Nanobody variants against Arabidopsis BCAT1

BCAT1 is a mitochondrial branched-chain-amino-acid aminotransferase from Arabidopsis thaliana. The site considered here spans two helices and the loops and strand beside them, where charged side chains lie among hydrophobic ones. The binder is a 117-residue nanobody, and each mutant is ranked against the working design, meaning the best version so far. All structures and binding outcomes here are computed, not measured.

The target sequence is: KIWGFRMHGTKAAASVVEEHVSGAEREDEEYADVDWDNLGFSLVRTDFMFATKSCRDGNFEQGYLSRYGNIELNPAAGILNYGQGLIEGMKAYRGEDGRVLLFRPELNAMRMKIGAERMCMHSPSVHQFIEGVKQTVLANRRWVPPPGKGSLYLRPLLFGSGASLGVAAASEYTFLVFGSPVQNYFKEGTAALNLYVEEVIPRAYLGGTGGVKAISNYGPVLEVMRRAKSRGFSDVLYLDADTGKNIEEVSAANIFLVKGNTIVTPATSGTILGGITRKSIIEIALDLGYKVEERSVPVEELKEAEEVFCTGTAAGVASVGSITFKNTRTEYKVGDGIVTQQLRSILVGIQTGSIQDTKDWVLQIA

The starting nanobody is: EVQLLESGGGEVQPGGSLRLSCAASGFTFSHFDINWYRQAPGKQREWVSTIHSGGSFAYAESVEGRFTISRDNAKNTLYLQMSSLRAEDTAVYYCAAGYNQWQVDHWGQGTLVTVKP

A model of the two together, with the target as the first chain:
Amino acid sequence: KIWGFRMHGTKAAASVVEEHVSGAEREDEEYADVDWDNLGFSLVRTDFMFATKSCRDGNFEQGYLSRYGNIELNPAAGILNYGQGLIEGMKAYRGEDGRVLLFRPELNAMRMKIGAERMCMHSPSVHQFIEGVKQTVLANRRWVPPPGKGSLYLRPLLFGSGASLGVAAASEYTFLVFGSPVQNYFKEGTAALNLYVEEVIPRAYLGGTGGVKAISNYGPVLEVMRRAKSRGFSDVLYLDADTGKNIEEVSAANIFLVKGNTIVTPATSGTILGGITRKSIIEIALDLGYKVEERSVPVEELKEAEEVFCTGTAAGVASVGSITFKNTRTEYKVGDGIVTQQLRSILVGIQTGSIQDTKDWVLQIA
Amino acid sequence: EVQLLESGGGEVQPGGSLRLSCAASGFTFSHFDINWYRQAPGKQREWVSTIHSGGSFAYAESVEGRFTISRDNAKNTLYLQMSSLRAEDTAVYYCAAGYNQWQVDHWGQGTLVTVKP
């Protein structure tokens, strides 16, 4: 008896353009028609994405799969007006034995919850997060590269979709997961990175959002990264905003120094993102008998390192060949037979199932 | 409701031993790094030890060799075996669960350890 309007709720401020997913898709095709030998880290449209939204009480609906497509947003959505959004990054791997594997997906879920708390957002539960990711990977199984040809990169995305003109937390949140097959994050491929120390513009500051994976952290990185790349560097290494004397991280990766039997990485106590690859490499190093120090790291300590490497889900474990600071270029050991390669080999082996997972880090989904 | 409940504190002579326990409920214990912290009277809370979700562990220099951290994921319980106790180990000991030792989601109420001079 309502005049074409619903009485119990409001129209969603944002909507995924919904198409019902049919079981009549091309499920007999093992692999999508992709040149697996020439993947980079560019968006490749896949078949499906997962979507859900919060209810007024902050609980998320079960969610659904739809075909990959555009989303509709109210112009006053919190993400568009106030940057209220978070991303995650994770990969699905195909092992030589045909399994499809996720690596520590609960940590991505926990990290999103931490970020949501910082950004005054509701977040899906760990279970809902992982379920949405599983559904996305399974629906896009043909897009998971063959063994040794890359991985399916997954982008869980959480944002304020409720409309508001005032500076306030959104009334509704949308959680999406989509994927893209990828291979090399850095253009250099397997070549070692060359970093430039950025002294003027910090990535993060105490009291900001650098310790969480907020969408608004990444726009400011673009100018600095572009300038470094135009000068022939792979990326920049940031210093802390408070003193300008301690290293923090690269644009989208954590950094480690190898000093004999000691592995050093900046602590994540407020301004540095707690990377899942970083966390995993620390545990691997400890189990191998390395001393691991998580602390403030003066920029001058770069001269004392034998090896330097970066970690991130997109980049994996990437060797650094040189770092330039105040026109002084320091070079580091690269290649086979070094600590960096030892750690990388173990991590990749666990992720792809070629090394036994004694830590319950791998979730098999197919 | 999330709970971390420490037990096993008490009075002990120098050189003695105690075993602390922390019973966890209301969350998926196996996903978290679990930490012991302590706070002596008039001092800031300090990190003692971490056992990571994957089972790897680390200790503060002041307790290394004397304390042993362990976890039993089946019983949702964290332990700290303390030996060769010294007067400076006197503190309230806290169990803490989090993403890492700096991003702690849940704190216990603490259990008092007193090492009598």

Numbering runs sequentially along each chain, without an antibody scheme. In the binder's CDR1 loop, His31 and Phe32 rest on target Glu106 and Met110, and Asp33 pairs with target Lys279. CDR2 gathers around target Glu283, while CDR3 stretches from the helix bearing target Leu107 to the loop around target Thr268.

With Ser56 to Glu in CDR2 and Trp102 to Tyr in CDR3, the binder may well bind far less avidly, the prediction says. Ser56 normally hydrogen bonds to target Glu283, Asp287 and Lys359, and Trp102 lies against target Ala267, Ser269 and Glu294. The mutant cannot be placed reliably on the target. A glutamate beside two acidic residues could be repelled, but this pair does not separate the effects of its substitutions.

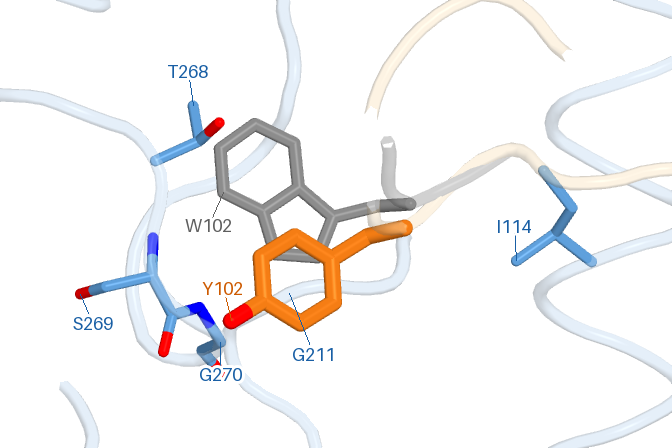
Trp102 to Tyr near target Ile114, Thr268 and Ser269, with the old binder laid onto the new pose, the old side chain gray, the new one orange and target residues blue. The close-ups each come from a single predicted structure, whose polar contacts are dashed; the text goes by what most predictions agree on, which may be fewer bonds.

Trp102 to Tyr alone is expected to weaken binding sharply. Again no dependable pose emerges, so this substitution is damaging even with Ser56 intact. Tyrosine is still aromatic, but its smaller ring may cover target Ala267 and Ser269 less well than the indole does in this version of CDR3.

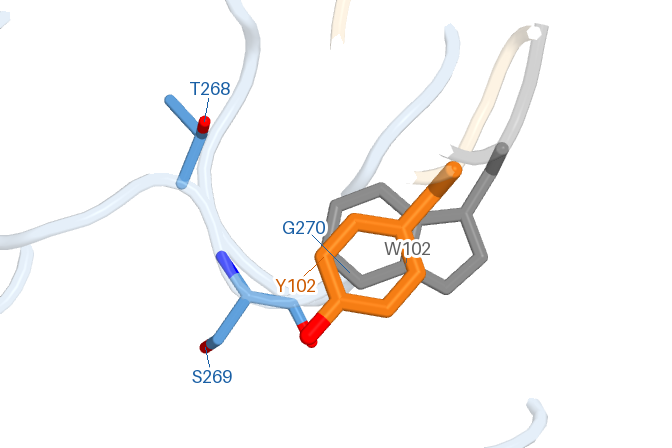
Trp102 to Tyr beside target Thr268, Ser269 and Gly270, with the old binder overlaid on the new pose.

Once Gln101 to Val and Trp102 to Val are made together, the binder is predicted to hold the target much more loosely. Gln101 only grazes target Glu294, whereas Trp102 supplies broad packing, and with both replaced the binding mode is uncertain. Adjacent valines offer less surface and may reshape CDR3, though neither can be blamed individually.

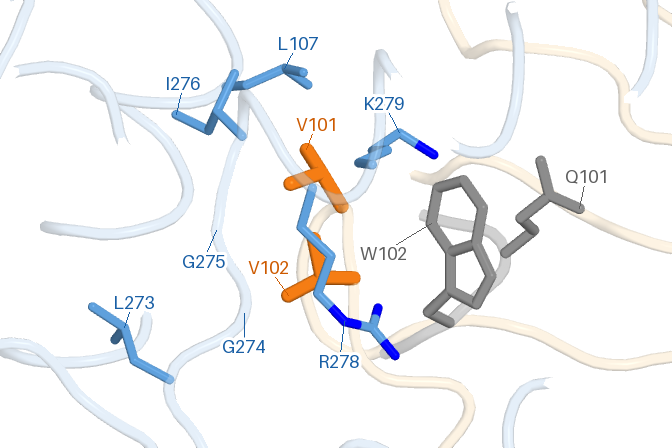
Gln101 to Val and Trp102 to Val, with the old binder overlaid on the new pose near target Leu107, Gly274 and Lys279.

If the binder is changed by Asp33 to Ser, it is predicted to bind far less strongly. The CDR1 aspartate forms a salt bridge with target Lys279, which a short, neutral serine cannot reproduce. The mutant has no trustworthy placement, suggesting that this charge pair helps anchor the nanobody.

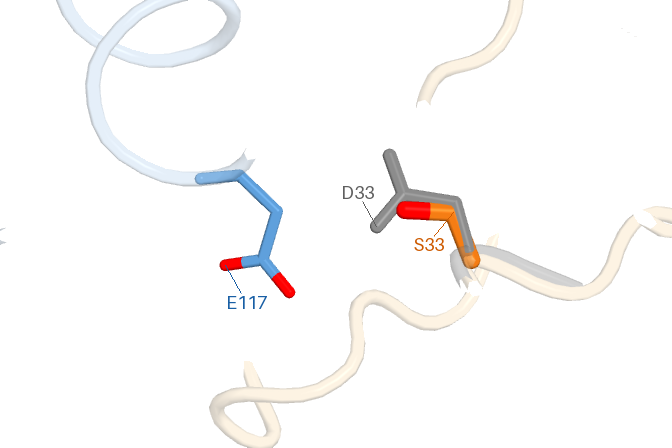
Asp33 to Ser near target Glu117, with the old binder superimposed on the new pose.

For Gln101 to Asn, the computed call is far worse. The side chain keeps its amide and loses just one methylene, yet the complex becomes uncertain. Glutamine's faint contact with target Glu294 does not explain so large an effect, and a change in loop shape is only a possibility. The starting nanobody remains the working design.

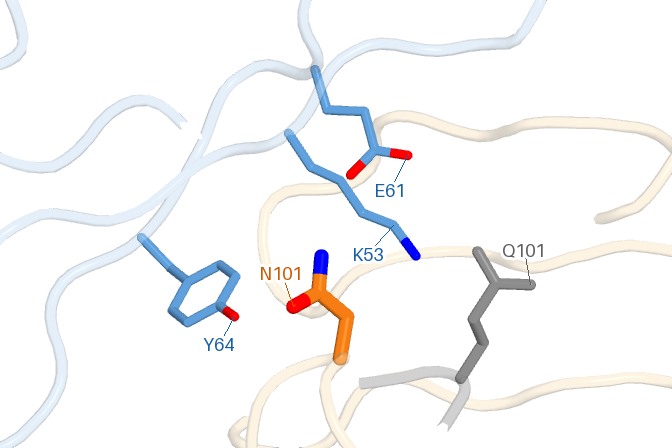
Gln101 to Asn with target Lys53, Glu61 and Tyr64, the old binder overlaid on the new pose.

Combining Phe32 to Tyr with Gln101 to Arg renders the binder far more potent in predicted binding. Tyr32 sits on target Met110 as phenylalanine did, and Arg101 only brushes target Glu294. Over in CDR2, binder Gly55 gains a backbone hydrogen bond to target Glu283. Arginine's positive charge may suit the nearby glutamate, but the local contacts explain little and neither substitution can claim the credit alone. Both enter the working design.

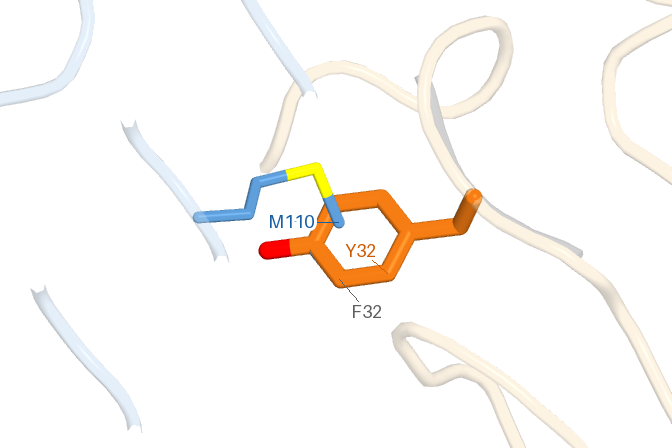
Phe32 to Tyr beside target Met110.

With His52 to Trp in CDR2, the modelled binder may well bind less avidly. Histidine rests on target Glu283, and tryptophan extends that packing to Lys279, Ile282 and Leu286, while binder Ala58 also meets Leu286. However, binder Gly55 and Ser56 lose hydrogen bonds to Glu283. The bulky indole seems to buy its packing at the expense of the loop's polar contacts, and it is not kept.

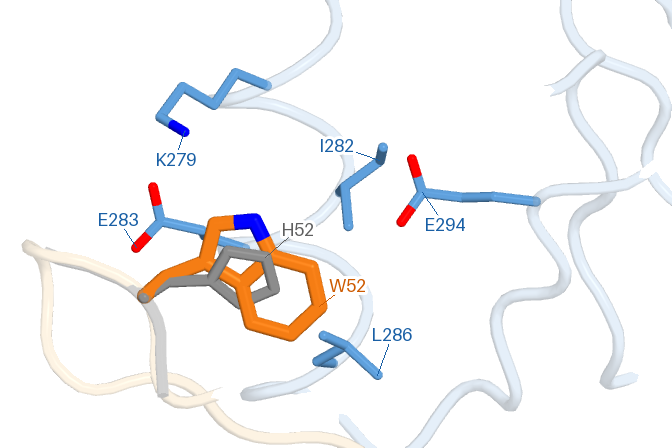
His52 to Trp among target Lys279, Ile282, Glu283, Leu286 and Glu294.

Arg101 to Tyr is expected to weaken binding greatly. Arginine makes only glancing contact with target Glu294, but the tyrosine mutant finds no convincing pose. Lost charge cannot be the whole story at this position, since neutral glutamine also far outperforms asparagine. A long, flexible, polar side chain may be what CDR3 needs here, and Arg101 stays.

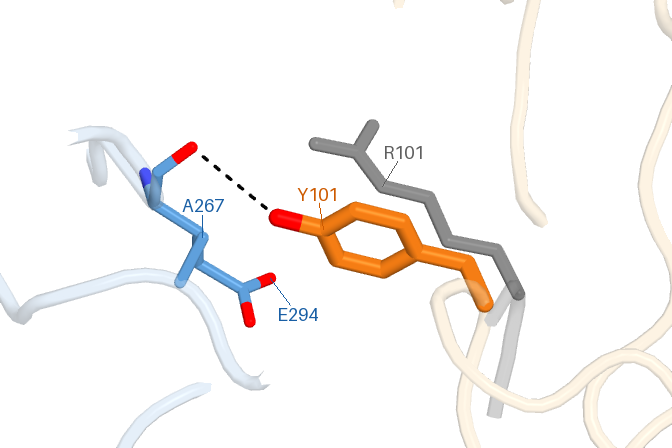
Arg101 to Tyr near target Ala267 and Glu294.

Once Asn100 to His is introduced in CDR3, the binder is computed to bind much more loosely. Asparagine hydrogen bonds to target Thr268, while the mutant's placement is too uncertain to assign contacts. Histidine can form hydrogen bonds too, but its larger ring may not fit the same geometry.

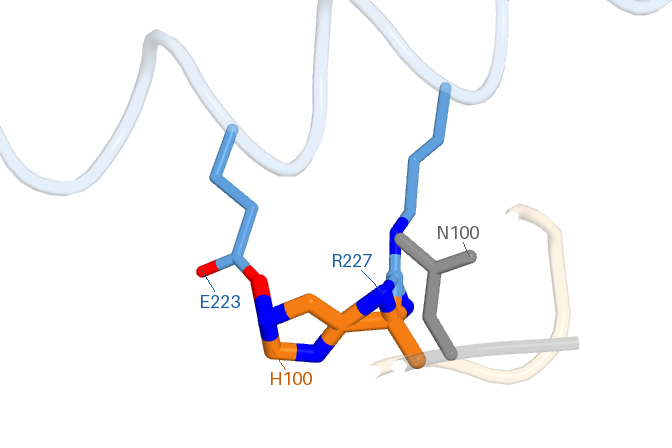
Asn100 to His near target Glu223 and Arg227, with the old binder laid over the new pose.

If the binder takes His52 to Tyr, it is predicted to bind more strongly. Tyrosine keeps the packing on target Glu283, adds Ile282 and Leu286, and hydrogen bonds to target Glu294. Unlike tryptophan, it leaves the neighboring CDR2 hydrogen bonds in place. Its narrower ring plausibly reaches the hydrophobic patch without crowding the loop. Tyr52 joins the working design.

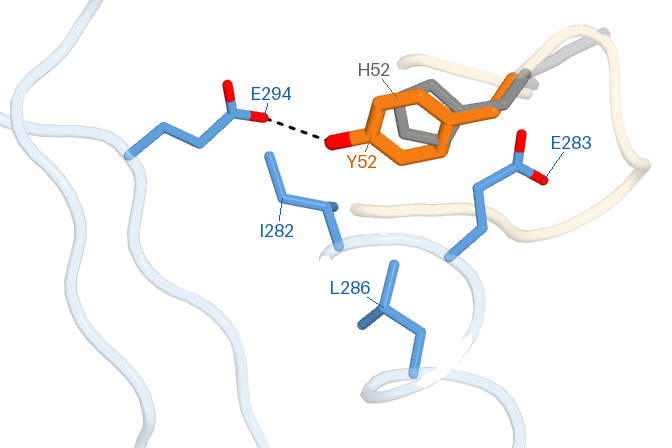
His52 to Tyr with target Ile282, Glu283, Leu286 and Glu294.

For Ala58 to Asn, also in CDR2, the computed call is better. Alanine has no consistent contact with the target, whereas asparagine leans on target Leu286 and hydrogen bonds to the backbone of target Val292. The longer, polar side chain appears to extend the interface onto the strand, and it is carried forward.

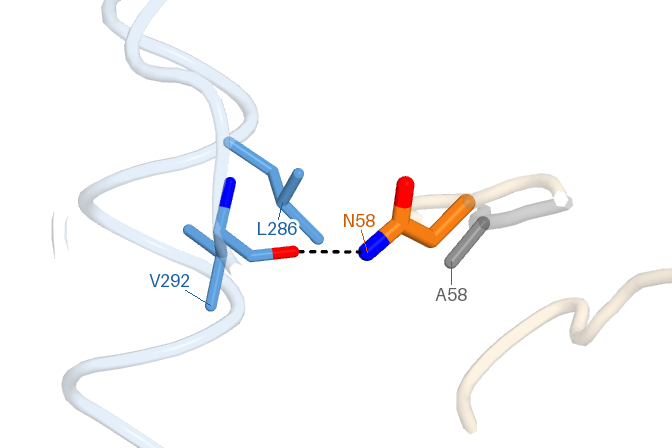
Ala58 to Asn beside target Leu286 and Val292.

Tyr32 to Ile renders the binder about as potent as before in predicted binding. Either side chain covers target Met110, and in the mutant binder His31 adds a hydrogen bond to target Glu106. Hydrophobic contact with the methionine may therefore matter more than a ring or hydroxyl. The working design keeps Tyr32.

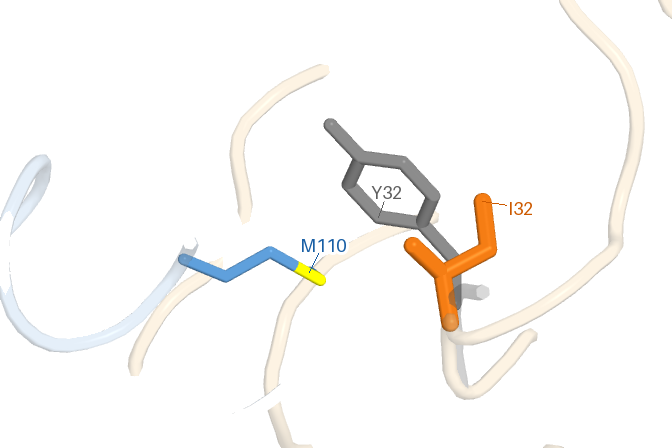
Tyr32 to Ile beside target Met110.

With Tyr99 to Trp and Trp102 to Thr, the modelled binder may well bind much as before. Trp99 retains tyrosine's hydrogen bonds to target Gly274 and Lys279 and most of its packing, trading target Ile114 for Met110 and Ile276. Thr102 still touches target Ala267 and hydrogen bonds to the Thr268 backbone, but gives up Ser269 and Glu294. Meanwhile binder Arg101 settles against Glu294, and binder Gln103 moves from Ile114 to Thr268. These adjustments may offset the missing indole at position 102, though neither substitution is tested alone. The working design is unchanged.

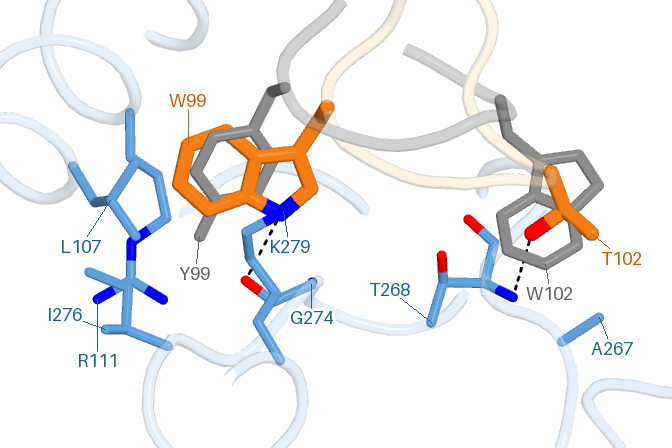
Tyr99 to Trp and Trp102 to Thr among target Leu107, Arg111, Ala267, Thr268, Gly274, Ile276 and Lys279.

Tyr99 to Gln is expected to weaken binding severely. Tyrosine nestles among target Leu107, Arg111, Ile114, Gly274 and Lys279, while glutamine merely skims Leu107, Met110 and Lys279. Binder Tyr32, Asn100 and Trp102 lose their respective contacts with target Met110, Thr268 and Ala267, and binder Asp33 ends up near the like-charged target Glu283. New contacts from binder Asn100 to target Ile114 and from Arg101 to the target's Ser269 backbone do not make up the difference. A large aromatic at position 99 seems to seat the surrounding interface, so Tyr99 stays.

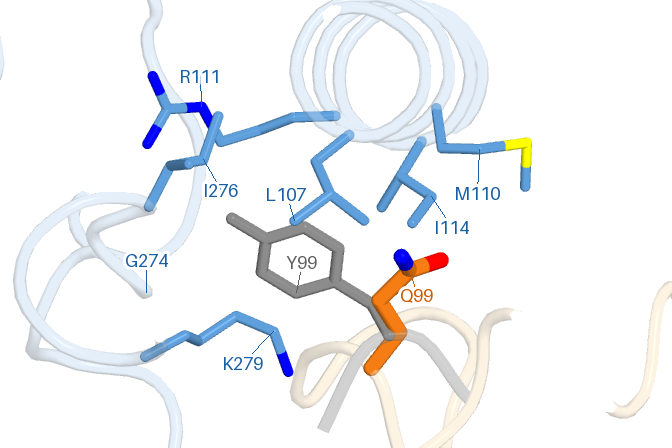
Tyr99 to Gln among target Leu107, Met110, Arg111, Ile114, Gly274 and Lys279.

The best design overall carries Phe32 to Tyr, His52 to Tyr, Ala58 to Asn and Gln101 to Arg. It ranks far above the start, and its interface is predicted with confidence.

Its sequence is: EVQLLESGGGEVQPGGSLRLSCAASGFTFSHYDINWYRQAPGKQREWVSTIYSGGSFNYAESVEGRFTISRDNAKNTLYLQMSSLRAEDTAVYYCAAGYNRWQVDHWGQGTLVTVKP

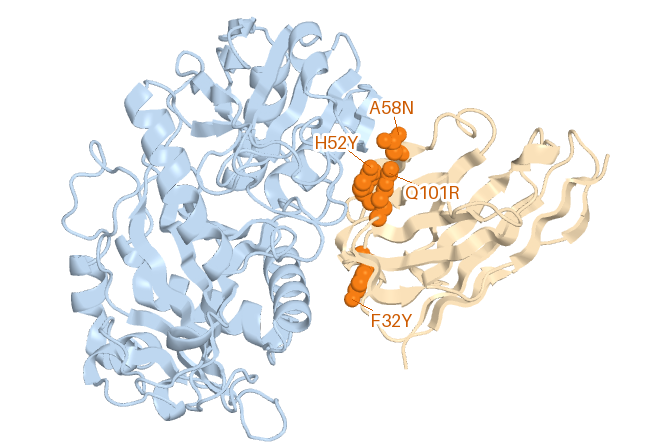
The final complex, with the target pale blue, the binder pale orange and the side chains that differ from the start as orange spheres.

Against this site, the predictions favor a large aromatic at binder position 99, an aspartate at 33 facing target Lys279, and an asparagine at 100 facing target Thr268. Position 32 can cover target Met110 with tyrosine or isoleucine. In CDR2, they favor tyrosine at 52 against target Ile282 and Leu286, asparagine at 58 reaching the strand, and intact hydrogen bonds from Gly54, Gly55 and Ser56 to target Glu283. Position 101 does best with a long, flexible, polar residue despite making little contact. Tryptophan suits 102, although threonine is tolerated alongside Trp99 in the improved design.

The predictions argue against removing the salt bridge or the ring at 99, placing histidine at 100, using asparagine or tyrosine at 101, or swapping in tyrosine at 102. They also disfavor extra bulk at 52 when it costs the hydrogen bonds next door.